# A minibinder on the sheet of 7,8-dihydro-8-oxoguanine-triphosphatase

The surface this binder covers is a stretch of β-sheet with exposed nonpolar side chains, bordered by loops and the start of a helix. It belongs to 7,8-dihydro-8-oxoguanine-triphosphatase from the Bacteroidota/Chlorobiota group, and the 83-residue minibinder lays its second and third helices across it.

Target sequence: MAKKERSIRFGVYAVLKYKDKYILIQKGKGPFKGRWDLPGGKIDFGETPLQTLKREVLEETGLKLATYKLLSVEAYTFDGKNEEYHHVGVMYEAEAKGIKGLKREPDGNDSYGAEVFTKKEMRKLKLTPLAKKSFERNLSWQKQKKYTDWNRTSRLRSV

Starting binder: MSEKDKLYSEFRIIIEYLKENLPPESKQNRKALKFFEEMFDALKSQGGSEKEVSENLQIVKLIIQKFYPEEYPELEEILEKRR

Here is the predicted structure of the unmutated complex.
């Protein structure tokens, strides 16, 4: 039988914090309806990933960013009828300037709104696959920082 | 050559390598290449800072490591020769 065609899609997402808490959006439509997701989405033509991050966070949560840092690239696959899709998320760690103006209400379209969670509360949520994967990586983030410093030690051959 | 110019040069080398080495009949290859090209064009058009160019280059490399592991060693060797 012929192998399904492989496809790939790219989005930009924030592990968005305010102080000790995480800001997530609840999906209002699609296969993950009712699950909690990271703010983010597809890159518009002509945007850099950072521009996409700022736009999507503002649109979905009503919040502006104080700080942001590239965290990781995460991916998951799922089977469509005619294609196998790789969904790739460019993940940023980001801090909101504040939570005044947070869009908590359903918008009547794709979102049931944004909400703020402690880390403990977030662990109990039904998350989208990408959000779950990003949360798992975020828990180990400090260990990965040490391995990033390893890259500097090993660059003798790259410089 | 400025550090930012070196980063853009590296970005261009990556894009040209992928154009030459990835089969264009693959939908995944076409979409990945388009994503990298659009990212490069957006950075150039908007005059991205050295930090932004470096971050976007890192994004590209992470994607290549994950989805094009067979090509990554040769690409990295090519980039090292340009020092």
């Amino acid at each position: 039988m012929a192998k399904k065609e492989r496809s790939i899609r790219f989005g930009v997402y924030a592990v968005l914090k305010y102080k000790d808490k995480y800001i997530l959006i609840q999906k209002g439509k699609g296969p993950f309806k009712g699950r909690w997701d990271l703010p983010g989405g597809k890159i518009d033509f002509g945007e850099t990933p950072l521009q996409t991050l700022k736009r999507e966070v503002l649109e979905e949560t009503g919040l502006k960013l104080a700080t942001y840092k590239l965290l990781s690239v995460e991916a998951y696959t799922f089977d469509g009828k005619n294609e196998e899709y790789h969904h790739v998320g460019v993940m940023y760690e980001a801090e909101a300037k504040g939570i005044k103006g947070l869009k908590r209400e359903p918008d009547g379209n794709d979102s049931y709104g944004a909400e703020v969670f402690t880390k403990k509360e977030m662990r109990k949520l039904k998350l989208t696959p990408l959000a779950k994967k990003s949360f798992e990586r975020n828990l180990s983030w400090q260990k990965q920082k040490k391995y990033t410093d390893w890259n500097r030690t090993s660059r003798l051959r790259s410089v | 050559m400025s550090e930012k110019d070196k980063l853009y040069s590296e970005f261009r080398i990556i894009i040209e390598y992928l154009k030459e080495n990835l089969p264009p009949e693959s939908k995944q290859n076409r979409k990945a290449l388009k994503f990298f090209e659009e990212m490069f064009d957006a950075l150039k058009s908007q005059g991205g800072s050295e930090k932004e160019v470096s971050e976007n280059l890192q994004i590209v490399k992470l994607i290549i490591q994950k989805f094009y592991p067979e090509e990554y060693p040769e690409l990295e060797e090519i980039l090292e020769k340009r020092r």

Every structure and outcome here is computed, and none comes from a measurement. Each design is made from the best so far, called the working design, and compared with it. All mutations are in the binder.

## The binder's tail and its contact helices

What happens with R83T, which swaps the binder's terminal arginine for a small polar residue?

Prediction: The ranking is about the same. Neither side chain keeps a stable contact with the target, so the lost charge probably matters little. Elsewhere, binder F67 loses touch with target A75 at no evident cost. The starting binder remains the working design.

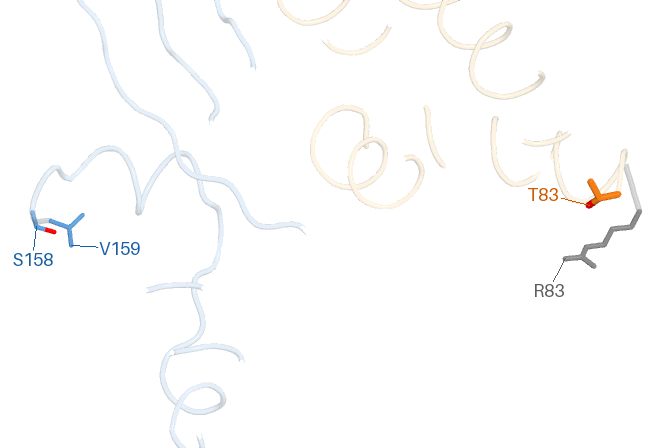
R83T, with the old side chain in gray, the new one in orange, and target S158 and V159 in blue. Here and below, any dashes link polar atoms that lie close in one sampled model; the text goes by what most predictions agree on, which may be fewer bonds.

What about Q28E+F67L, which adds an acid to helix 2 and replaces a ring with leucine in helix 3?

Prediction: The modelled interface improves. Binder Q28 lies against target I8 and makes a backbone hydrogen bond with target R6. E28 stays against I8 and gains a salt bridge to R6 and a hydrogen bond to target H86. Binder L67 keeps the ring's contacts with target I8, H86 and V88, and exchanges A75 for F10. Meanwhile, binder K31 reaches target I8, and binder N56 draws back from target P49.

Charge pairing, a better nonpolar fit or both could be responsible, since neither mutation is tested alone. Both enter the working design.

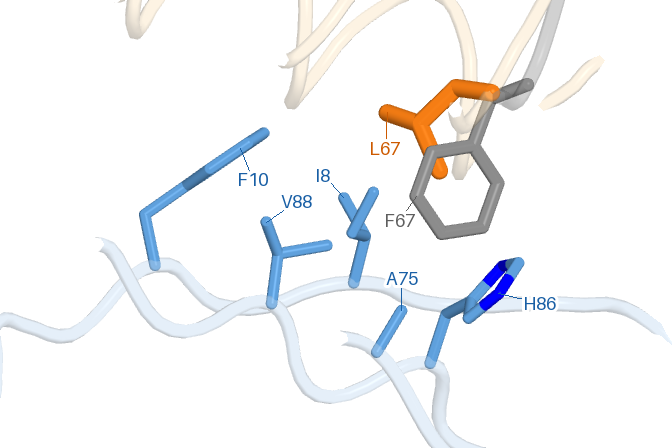
F67L among target I8, F10, A75, H86 and V88.

How does helix 2 take E28P+A42G, which stiffens the backbone at one position and loosens it at another?

Prediction: The pair is computed to be roughly neutral. Binder P28 retains target I8 but gives up R6 and H86, while G42 lacks alanine's contacts with target G46 and E47. The binder shifts, parting its K27 from target E5 and E83 and breaking the hydrogen bond from its K31 to target S7. The contacts do not explain why these losses cost so little. Neither mutation is kept.

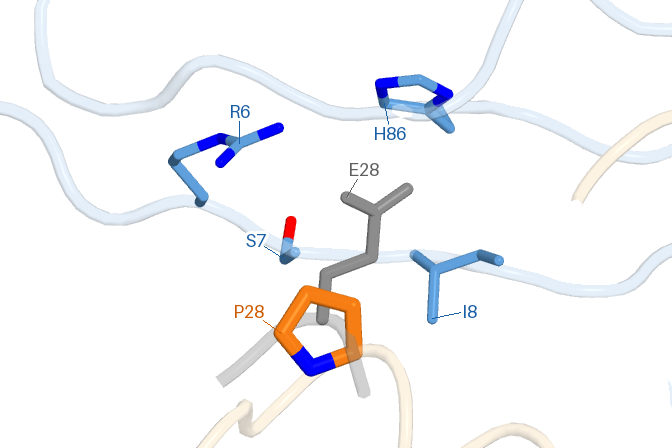
E28P beside target R6, S7, I8 and H86.

Does it matter if helix 3 trades nonpolar side chains for others of similar size, as in L62I+L67M?

Prediction: This design ranks far lower. Binder I62 still meets target V73 and adds L156. Binder M67 keeps target I8, H86 and V88 but loses F10. New contacts also form from binder K34 to target F45 and from binder N56 to target T48.

Flexible methionine may fit less snugly, or β-branched isoleucine may suit the helix less well, but their effects cannot be separated. Both leucines stay.

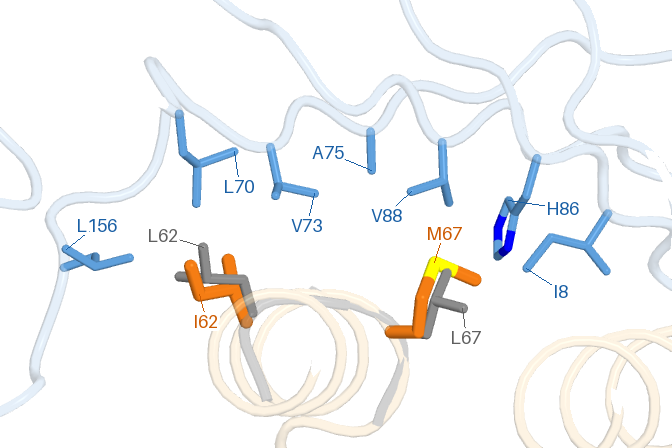
L62I+L67M with target I8, L70, V73, A75, H86, V88 and L156, the old binder laid onto the new pose.

## Helix 2 between strand and loop

Suppose the middle of helix 2 receives F35R+E38D, turning a ring into a cation and shortening an acid. What follows?

Prediction: The modelled interface holds about level. Like phenylalanine, binder R35 rests against target F10 and I43, and it adds a hydrogen bond to the I43 backbone. Binder D38 preserves glutamate's contact with target F45. Arginine's hydrocarbon stem may stand in for the ring while its tip finds a polar partner. The working design is unchanged.

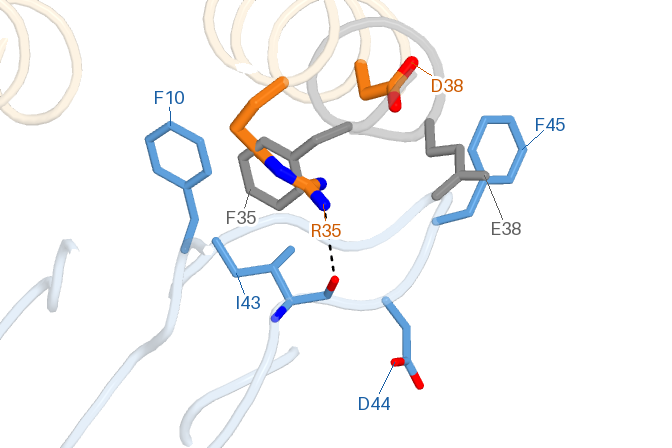
F35R+E38D next to target F10, I43, D44 and F45.

And F35Y, which gives the same ring a hydroxyl?

Prediction: The mutation is computed to be unfavorable. Both rings touch target F10 and I43, so the contacts alone offer no explanation. One possibility is that the hydroxyl is partly buried without the hydrogen bond that arginine finds. Binder F35 stays.

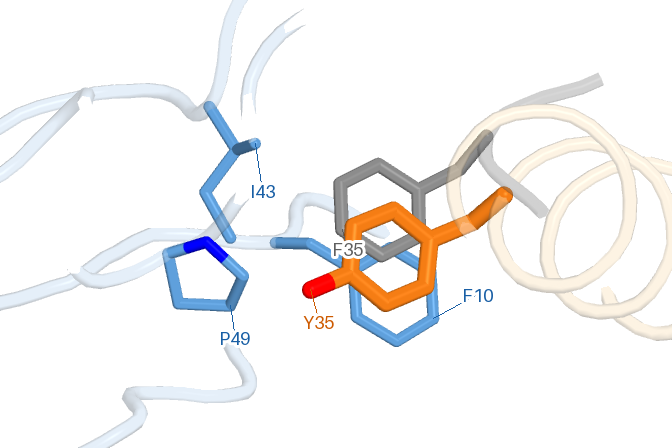
F35Y with target F10, I43 and P49.

Where would you place E28K+F35V, a charge reversal and a smaller nonpolar residue in helix 2?

Prediction: It ranks lower. Binder K28 keeps target I8 but loses R6 and H86, and V35 reaches target F10 but no longer I43. Binder K27 lets go of target E5 and E83, while binder K31 loses its bond to target S7 and meets F10.

The proline design survives similar polar losses, so the likelier causes are a positive charge near target R6, the missing I43 contact, or both. The pair is set aside.

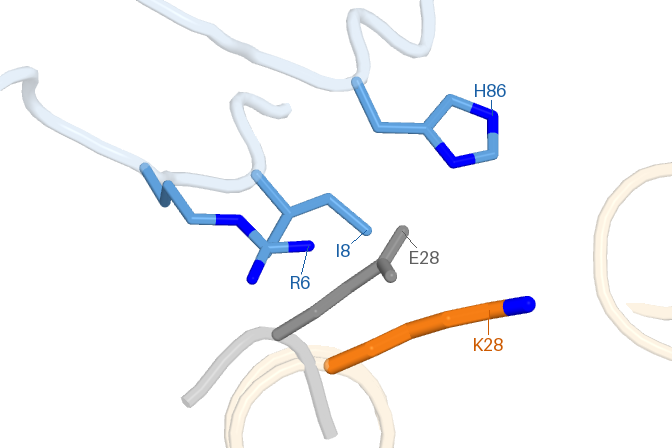
E28K near target R6, I8 and H86.

## Helix 3 over the sheet

What does I63R do, placing a long, charged side chain in helix 3?

Prediction: The modelled interface deteriorates sharply. Binder I63 sits against target F10 and V73, whereas the arginine variant cannot be placed reliably on the target. Its contacts are therefore unknown, but burying a charge on these nonpolar strand residues is a plausible penalty. The working design keeps I63.

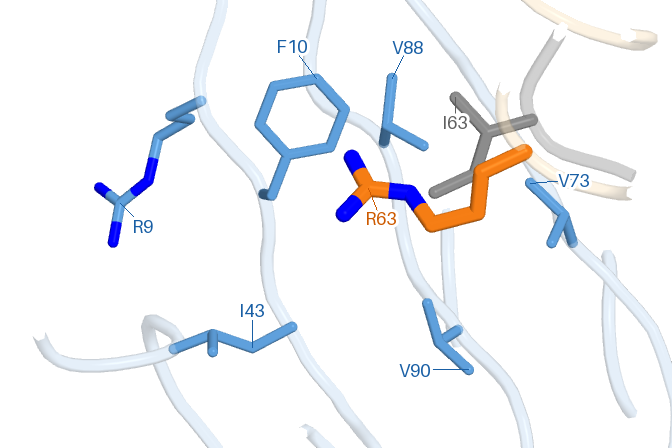
I63R laid onto the earlier design's pose, with target R9, F10, I43, V73, V88 and V90.

One turn earlier in the helix, how does I59K fare?

Prediction: It is computed to be strongly unfavorable. Binder I59 nestles among target P49, L70 and V90, and with lysine no trustworthy binding arrangement emerges. Those neighbors presumably offer an amino group nothing to replace the water it would shed. The mutation is dropped.

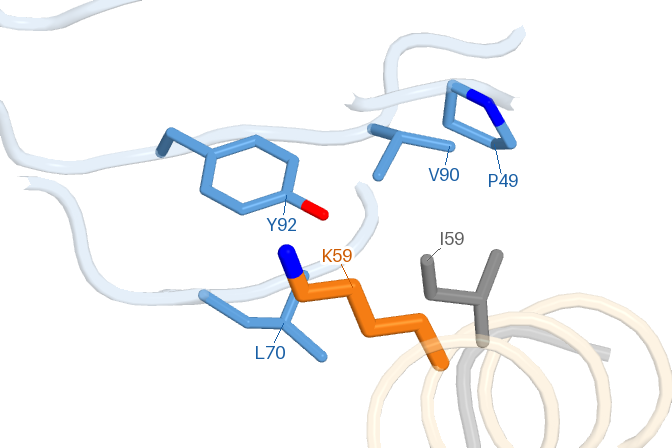
I59K superimposed on the earlier design's pose, with target P49, L70, V90 and Y92.

## Helix 2 and the bordering loops

What would you expect of K27L+F35I, which puts branched nonpolar residues at two sites in helix 2?

Prediction: The design ranks much lower. Binder K27 contacts target E5 and forms a salt bridge with target E83, while L27 only grazes E5. Binder I35, like valine, keeps target F10 and loses I43. Binder K31 also loses its bond to target S7, and binder K34 gains target F45.

Both designs with a β-branched residue at 35 rank lower, which suggests a poor fit, though each carries another mutation. The working design stands.

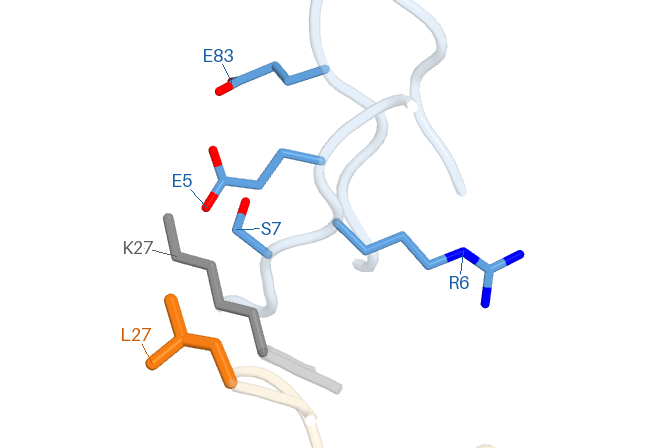
K27L alongside target E5, R6, S7 and E83.

Farther along helix 2, what comes of A42T, which adds a hydroxyl and a methyl group?

Prediction: This mutation is computed to be favorable. Alanine and threonine both lie against target G46 and E47, so no new partner accounts for the gain. Threonine may fill the space beside this loop more closely, although the neutral glycine-containing design argues against a simple size rule. T42 joins the working design.

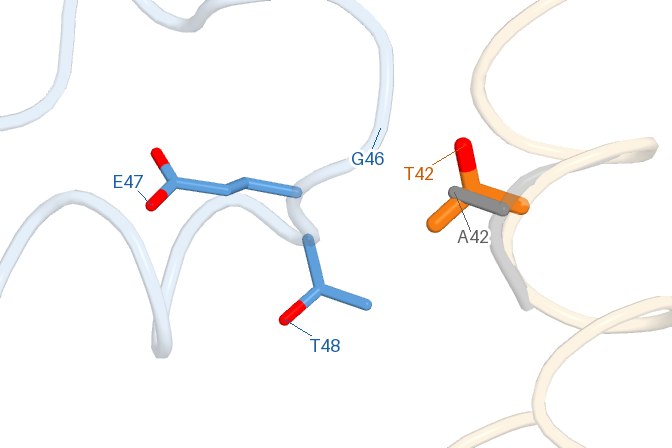
A42T beside target G46, E47 and T48.

What if E38N removes a negative charge from the middle of that helix?

Prediction: The ranking hardly moves. Binder N38 leans on target F45, just as glutamate and aspartate do, which suggests that this contact needs neither the charge nor the full length. E38 is retained.

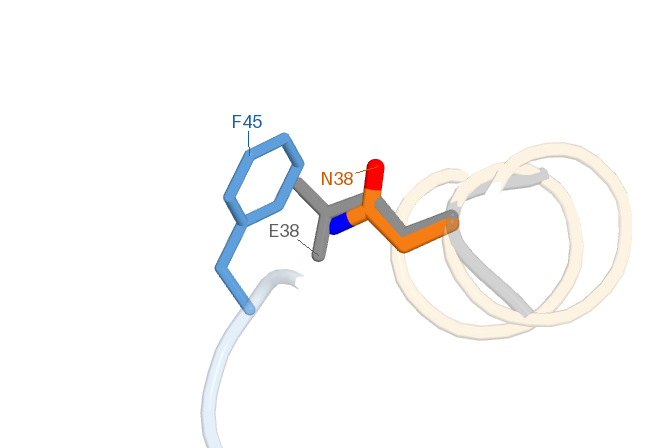
E38N with target F45, the old binder laid onto the new pose.

## The early turns of helix 3

How does the design respond to N56M, a longer and less polar side chain in helix 3?

Prediction: There is no clear change. Binder N56 only brushes target T48 and P49, while M56 settles against both, and binder M39 picks up target I43. Added contact does not always bring a predicted gain, and the mutation is not carried forward.

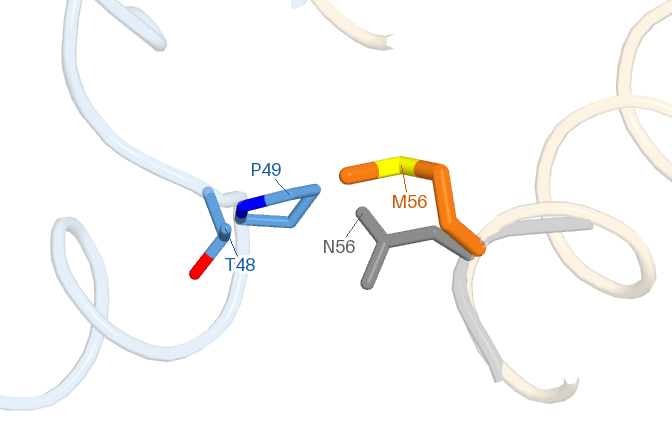
N56M next to target T48 and P49.

Next door, what is the effect of reversing a charge with E55K?

Prediction: The modelled interface deteriorates greatly. Binder E55 rests against target Y92 and hydrogen-bonds to it, whereas K55 has no lasting target contact. The binder shifts, and its K31 loses the bond to target S7. A carboxylate can accept a hydrogen bond from tyrosine and lysine's charged tip cannot, so E55 may help hold the binder in register. It stays.

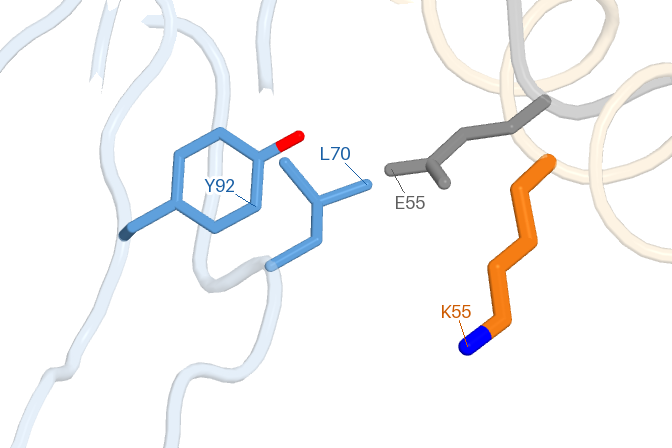
E55K with target L70 and Y92.

What happens when I59Y brings an aromatic ring to helix 3?

Prediction: This variant ranks far lower. The isoleucine it replaces fits against target P49, L70 and V90, and with tyrosine the binder's placement is too uncertain to read contacts from. Together with the lysine result, this suggests a site suited to a compact, nonpolar side chain. Binder I59 remains.

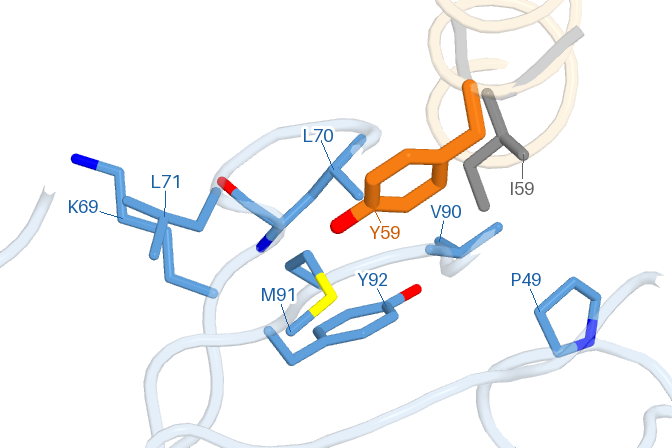
I59Y laid onto the earlier design's pose, with target P49, K69, L70, L71, V90, M91 and Y92.

## The whole interface

The best design overall carries Q28E+A42T+F67L. It ranks far higher than the start, and its interface is predicted with confidence.

Final binder: MSEKDKLYSEFRIIIEYLKENLPPESKENRKALKFFEEMFDTLKSQGGSEKEVSENLQIVKLIIQKLYPEEYPELEEILEKRR

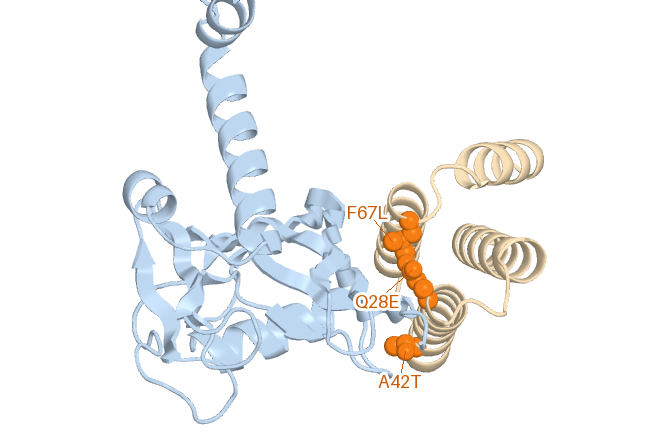
The final complex, with the target in pale blue, the binder in pale orange, and the side chains from Q28E+A42T+F67L as orange spheres.

So what does this target want? The predictions favor compact nonpolar side chains on its sheet: binder I59 against target P49, L70 and V90, I63 against F10 and V73, and leucines at binder 62 and 67. At binder 35 they favor phenylalanine spanning target F10 and I43, though arginine is tolerated alongside D38.

Around that core, they favor binder E55 as a partner for target Y92 and threonine at 42 against the target's G46 and E47. Binder E28 and K27 pair with target R6 and E83, although one design loses both salt bridges without ranking lower. Binder positions 38, 56 and 83 accept the substitutions tried.

For predicted binding, the things to avoid are positive charge at binder 55, 59 or 63, tyrosine at 35 or 59, and the combinations L62I+L67M, E28K+F35V and K27L+F35I.